# Nanobody design against Massilia protein-glutamine glutaminase

Target, protein-glutamine glutaminase from Massilia: MNTHSMNHTSHVLTGQMQIGQGEQVLTALLGSCVGIGIIWRKQRRCGLAHCFLPEGIETGEDSARYVSAAVPRLLAAMGVRREQYDEVDVVIAGGARMLNLRTHDGAVGARNIAAARSQISLRGLQVAFQDVGGSQGRRLSIDCDRQTFSVVRIQSAQREQMVAA

Starting nanobody, numbered sequentially along the chain: QVQLVESGGGVVQAGGSLRLSCAASGSISNIYRMAWYRQAPGNVRRLVAAIRTGNGRTNYEDSVRGRFTISRDNAENTVSLQMNSLKPEDTAIYYCNVNSLLPSQGASEESWGQGTQVTVSS

Predicted structure:
């Protein structure tokens, strides 16, 4: 079955998180949002959270609006206990300044990045790769079967489509 | 691409020791994790031990903690698994595994060896 199956791509939309295993690929298009990917090699399980605000209280089962809540919730949803935190790899992407706005919450991308780094550091999690900040959108993909990731930067034309989120 | 060659498997009596070695070659400068997995007959492949190249942190399956030691030789790009106090349930094919970055692509890659048989007789 697995050798003949196509990978199933699941798009993790803004404010959502998803868990993957087997022949799944989790993907997110990221502007000022931050994508937090977790790969658990021991169980060959993965997770992806697509957060748009740095801090807040989260209540929905698949909800990942706030970075501060998303990290512990994603770990718990993947079944990673505290003593297993050294078993996962983290990938961080996004947090760009998509519009050059300086009059209000134009730095939300930077604050999302800071919140992600804080939550990861607090738990002693290892960051395998990060591609954050700047002005380019990204696509973060996690291949759960191969236990690999990719972060592809998005050209200006595709960036316009991402801002509509 | 990373190529992996395992060695050191064999037959040993319960209570004995073996040392597995895995030599990595090819595009090795961006390896960030090296590991050993094992697969017993009729079972899925499971992690045994892993080591991170950046900070040397290790993790182990509970059943081998205290008996097995993973280590890395920086000069030879090898990862070894010292297996002490071996038990019949440690009998399996042991596979070397490596995770690498592909820096120009912003991506990662996973590589596997062909496996080496370890048989622990009672």

All structures and binding outcomes below were computed, not measured.

## Target Arg41 and the CDR2 contacts

The predicted consequence of p.Asn99Tyr in CDR3 was essentially preserved binding. The binder's Asn99 had rested against target Arg41. Tyrosine kept that contact and used its greater reach to hydrogen-bond to Arg41 and the Gln147 backbone and to lie against Thr148. Elsewhere, binder Tyr32 switched its hydrogen bond from target Arg41 to Asp89, binder Arg57 met target Asp86, and binder Ala107 left target Ser150. Gains and losses may have cancelled, and the starting design remained the incumbent.

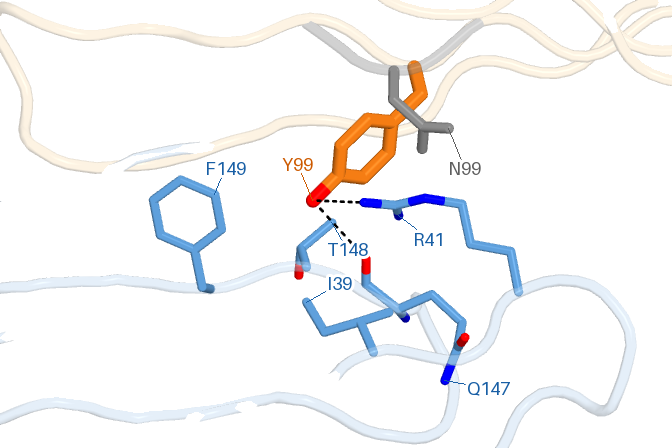
The p.Asn99Tyr change beside target Arg41, Gln147 and Thr148, with the old side chain in gray, the new one in orange and target residues in blue. These views use one predicted model apiece and draw its polar contacts as dashes; only those that persist from model to model count as bonds in the text.

With p.Asn55Leu in CDR2, affinity for the target was expected to fall sharply. The binder's Asn55 had formed a hydrogen bond with target Gln126, something the similarly sized but nonpolar leucine cannot do. The variant could not be placed reliably on the target, so its new contacts were unknown, and it was set aside.

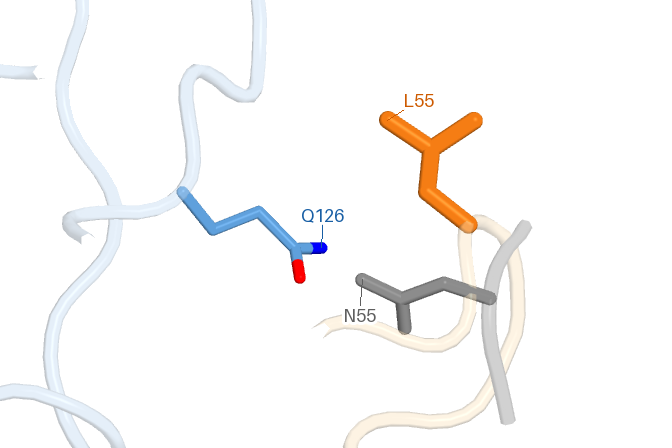
The p.Asn55Leu change with target Gln126.

For p.Arg52Ser, also in CDR2, modelled affinity was diminished relative to the incumbent. The binder's Arg52 had formed a salt bridge with target Asp89, hydrogen-bonded to the backbone of Asp86 and Val88, and leaned on Gln126. Serine offered only a hydrogen bond to Gln126 and was probably too short to reach the rest. A new contact between binder Arg57 and target Asp86 did not compensate, and the change was dropped.

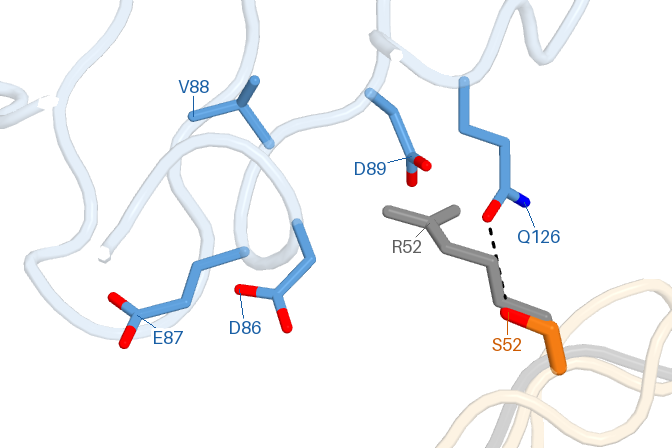
The p.Arg52Ser change with target Asp86, Val88, Asp89 and Gln126.

Were the binder to take on p.Arg52Tyr, the predicted result would be little change in binding. Tyrosine gave up the salt bridge and backbone hydrogen bonds, but it hydrogen-bonded to target Asp89 and lay against both Asp89 and Gln126. Binder Arg57 again met target Asp86, while binder Asn99 lost touch with target Arg41. Taken with the serine result, this suggested that reaching Asp89 with a hydrogen-bond donor mattered more than positive charge itself. The incumbent kept its arginine.

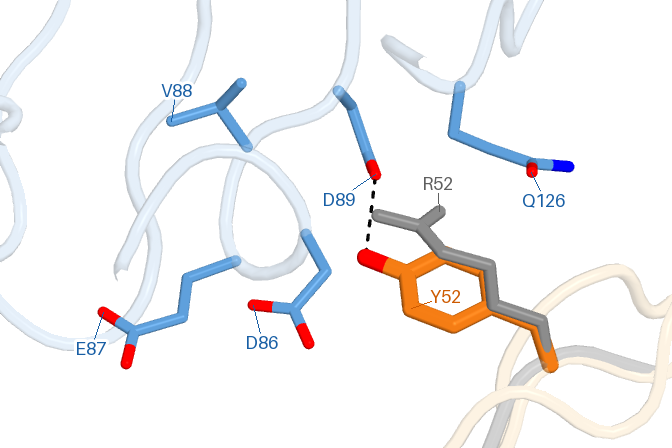
The p.Arg52Tyr change with target Asp86, Val88, Asp89 and Gln126.

## CDR3 near target Arg44 and Thr148

The sequence containing p.Glu110Thr in CDR3 was predicted to bind the target more tightly. The binder's Glu110 had formed a salt bridge with target Arg44, whereas the smaller, neutral threonine only grazed Arg146, Gln147 and Thr148. These contacts did not explain the gain, although in general a salt bridge can be worth little once the cost of stripping water from its charges is paid. This variant became the incumbent.

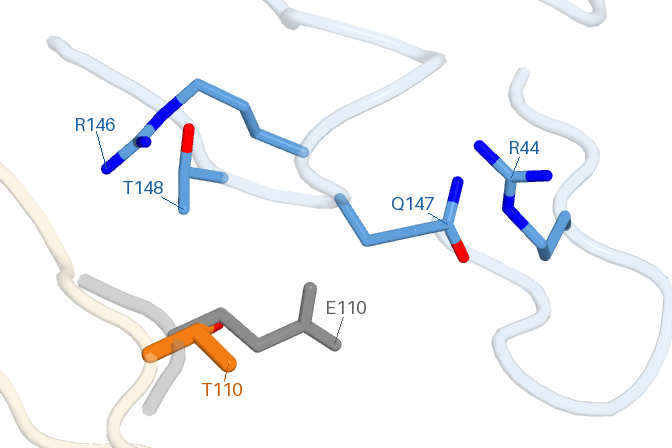
The p.Glu110Thr change with target Arg44, Arg146, Gln147 and Thr148.

The computed consequence of p.Asn99Tyr together with p.Ala107Ser, both in CDR3, was strengthened binding. Where Asn99 had simply touched target Arg41, Tyr99 again added hydrogen bonds to Arg41 and the Gln147 backbone, along with contact to Thr148. Binder Ser107 sat against target Ser150, as alanine had. Binder Tyr32 once more moved from target Arg41 to Asp89, and framework Asp62 gained a salt bridge with target Lys42.

The tyrosine had made little difference alone, but that was before Thr110 was present, and the serine was never tried alone. Neither change could therefore take the credit. Both joined Thr110 in the new incumbent.

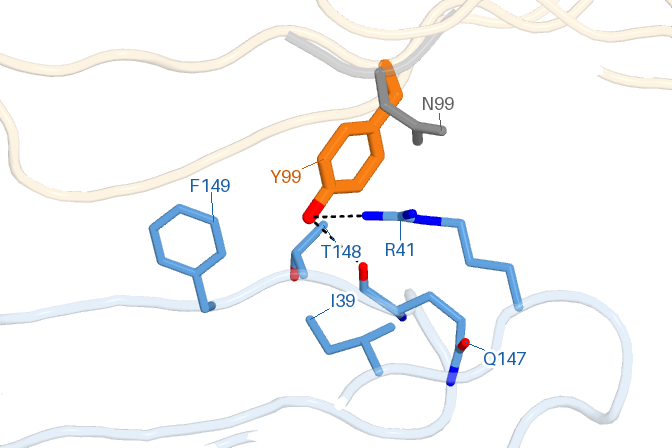
The p.Asn99Tyr change with target Arg41, Gln147, Thr148 and Phe149.

## CDR1 and CDR2 near target Asp86 and Asp89

With p.Tyr32Val in CDR1 and p.Arg57Val in CDR2, affinity was expected to drop steeply. The binder's Tyr32 had hydrogen-bonded to target Asp89 and covered Asp89 and Ala128, while Val32 made no lasting contact. In the incumbent, binder Arg57 had formed a salt bridge with target Asp86, which Val57 merely brushed. Binder Tyr99 also lost its bond to the target's Gln147 backbone. Short, nonpolar side chains seemed a poor match for this acidic surface, but the loss could not be divided between the changes. Neither was kept.

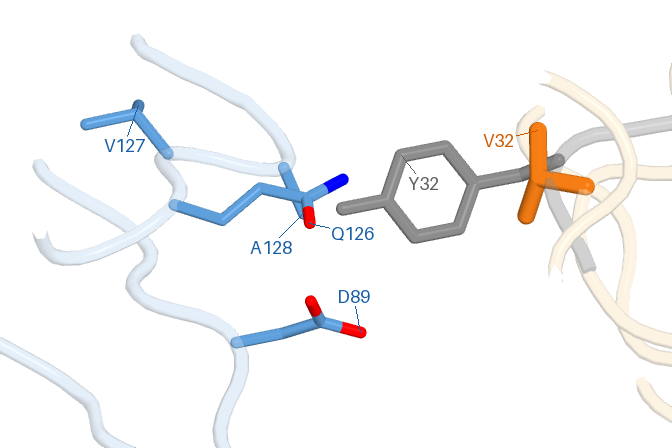
The p.Tyr32Val change with target Asp89, Gln126 and Ala128.

For p.Asn55Leu, now made on the updated incumbent, predicted affinity was diminished. The hydrogen bond from binder Asn55 to target Gln126 disappeared, leucine found no stable partner, and binder Arg52 lost its own contact with Gln126. The penalty was smaller than on the starting design but ran the same way, suggesting that a polar side chain suited this spot. Asn55 stayed.

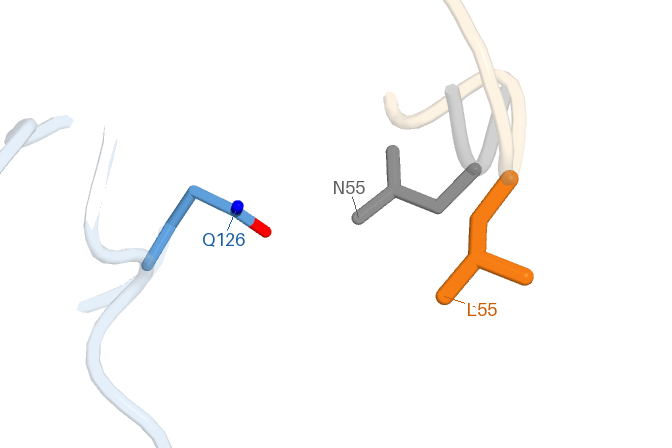
The p.Asn55Leu change with target Gln126.

Were the binder to take on p.Asn59Lys in CDR2, the modelled result would be a large loss of binding. The binder's Asn59 had rested against target Glu87, and lysine instead formed a salt bridge with Asp86. Meanwhile, binder Arg52 lost its hydrogen bonds to the backbone of target Asp86 and Val88, and framework Tyr60 lost its backbone hydrogen bond to target Lys42. A positive charge looked well matched to this acidic stretch, yet the longer side chain apparently upset contacts worth more than the one it made. The incumbent was unchanged.

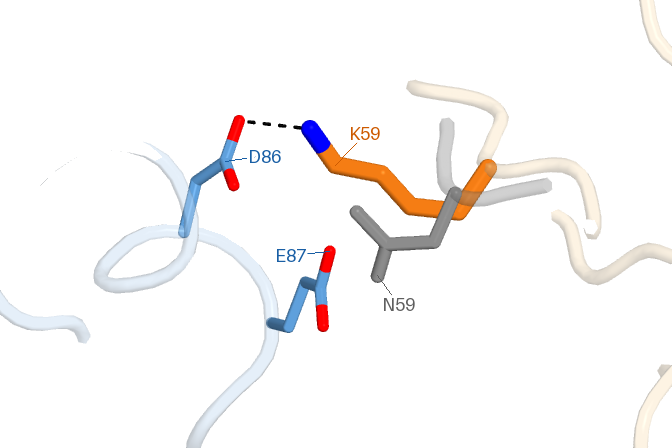
The p.Asn59Lys change with target Asp86 and Glu87.

## CDR3 along target Phe149 to Val151

The sequence containing p.Ser107Trp was predicted to bind far more loosely. Tryptophan touched target Ser150 just as the binder's serine had, so the contacts alone did not account for the drop. Position 107 lay between binder Gly106 and Ser108, whose backbones paired with target Val151 and Phe149, and a bulky ring may have been hard to accommodate in that close-fitting stretch. Serine was retained.

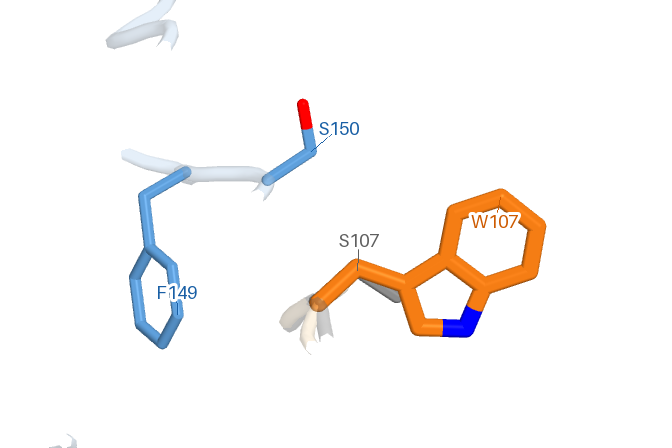
The p.Ser107Trp change with target Phe149 and Ser150.

The predicted consequence of p.Gly106Val was weakened binding. Valine preserved the backbone hydrogen bond that binder Gly106 had made with target Val151, and it added side-chain contacts with Phe129, Asp131 and Val151. More contact evidently did not mean a better fit. The branched side chain may have strained a loop shape that glycine adopts easily, or shielded the charge of Asp131 from water. The change was not carried forward.

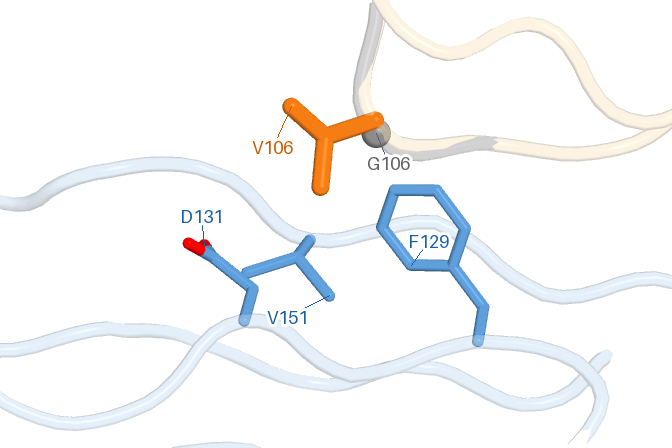
The p.Gly106Val change with target Phe129, Asp131 and Val151.

## The hydrophobic patch and the acidic stretch

With p.Leu101His in CDR3, affinity was expected to decrease. The binder's Leu101 had lain against target Phe149. Histidine left that ring, settling against Ala128 and hydrogen-bonding to its backbone. Binder Tyr32 lost its hold on target Asp89 and Ala128 and returned to Arg41, while binder Tyr99 gained contacts with target Gln147 and the Arg146 backbone. The new polar contacts probably failed to repay the lost hydrophobic contact and the shift of Tyr32, and leucine stayed.

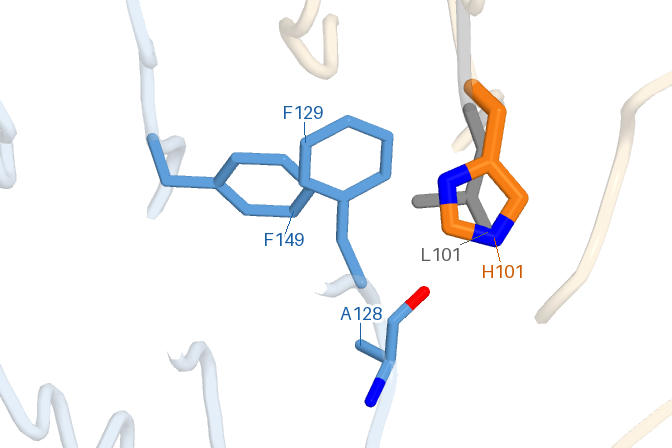
The p.Leu101His change with target Ala128, Phe129 and Phe149.

For p.Leu101Glu combined with p.Gly106Ser, computed affinity was greatly diminished relative to the incumbent. Binder Leu101 had contacted target Phe149, and binder Gly106 had paired with the backbone of target Val151. No trustworthy bound arrangement emerged for the variant, so its contacts could not be read. A charge beside a nonpolar patch and the loss of glycine's flexibility were both plausible causes, and neither was isolated. Both changes were discarded.

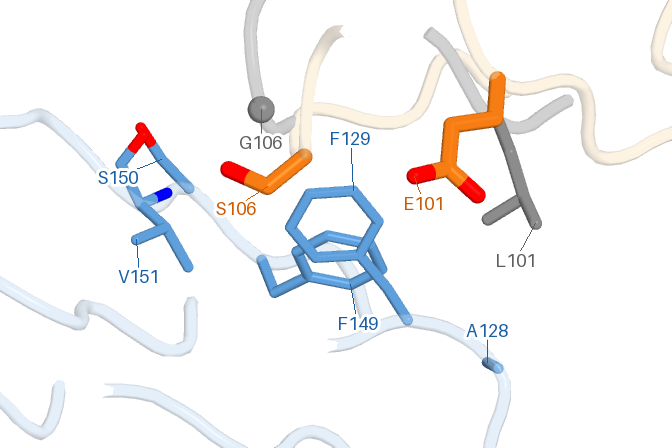
The p.Leu101Glu and p.Gly106Ser changes, laid onto the earlier design's pose, with target Ala128, Phe129, Phe149, Ser150 and Val151.

Were the binder to take on both p.Arg52Gln and p.Asn59Lys in CDR2, the predicted result would be a loss of binding. Gln52 hydrogen-bonded to target Gln126 but lacked arginine's links to Asp86, Val88 and Asp89. Lys59 again traded contact with target Glu87 for a salt bridge with Asp86. Binder Tyr60 and Asp62 both let go of target Lys42, and binder Tyr99 lost its hydrogen bond to target Arg41.

The loss was milder than with Lys59 alone, perhaps because binder Arg33 now paired with target Asp89, while binder Tyr32 and Leu101 found target Gln126 and Ala128, respectively. The incumbent stood.

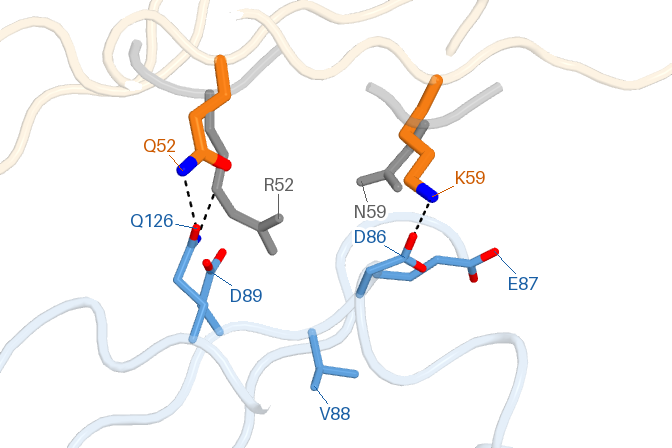
The p.Arg52Gln and p.Asn59Lys changes with target Asp86, Glu87, Val88, Asp89 and Gln126.

The sequence containing p.Leu101Ile was predicted to bind the target more tightly. In the incumbent, binder Leu101 had touched only target Phe149, whereas isoleucine nestled against Ala128, Phe129 and Phe149 together. The two side chains share size and hydrophobicity but branch at different carbons, so the gain most likely came from a better match in shape. This variant became the incumbent.

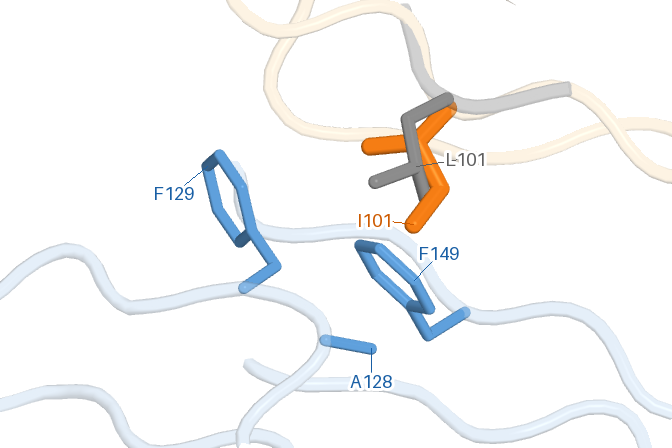
The p.Leu101Ile change with target Ala128, Phe129 and Phe149.

## The whole interface

The best design carried p.Asn99Tyr, p.Leu101Ile, p.Ala107Ser and p.Glu110Thr, all in CDR3. It was predicted to bind far better than the starting nanobody, and its interface was modelled with confidence.

Final sequence: QVQLVESGGGVVQAGGSLRLSCAASGSISNIYRMAWYRQAPGNVRRLVAAIRTGNGRTNYEDSVRGRFTISRDNAENTVSLQMNSLKPEDTAIYYCNVYSILPSQGSSETSWGQGTQVTVSS

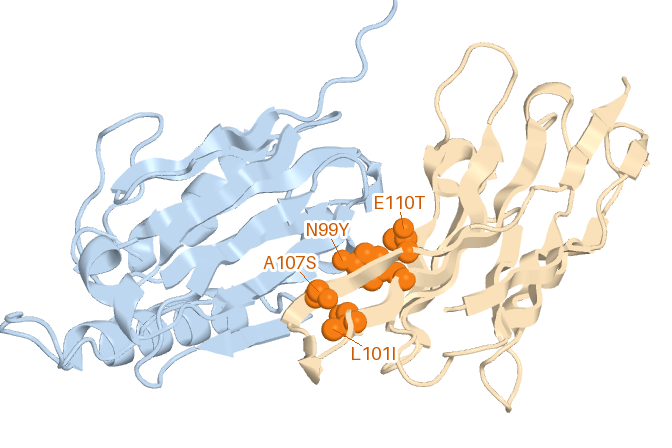
The final complex, with the target in pale blue, the binder in pale orange and side chains that differ from the start as orange spheres.

In CDR3, the predictions favored a branched hydrophobic side chain at binder position 101, with isoleucine fitting target Ala128, Phe129 and Phe149 best among those tried. They also favored glycine at 106 and a small residue at 107, where the backbones of binder Gly106 and Ser108 paired with target Val151 and Phe149. Tyrosine at 99, spanning target Arg41, Gln147 and Thr148, helped only as part of a combination. Neutral threonine was preferred to glutamate at 110.

On the acidic side, the predictions favored a long hydrogen-bond donor at binder position 52, either arginine or tyrosine, that could reach target Asp89. They supported keeping asparagine at 55 and 59, and keeping Tyr32 and Arg57, although those two were only tested together. Framework Leu47, Tyr60 and Asp62 completed the interface around target Lys42.

The choices to avoid, according to the predictions, were polar or charged residues at binder position 101, added bulk at 106 or 107, a short side chain at 52, leucine at 55 and lysine at 59, whose new salt bridge came at the expense of existing hydrogen bonds.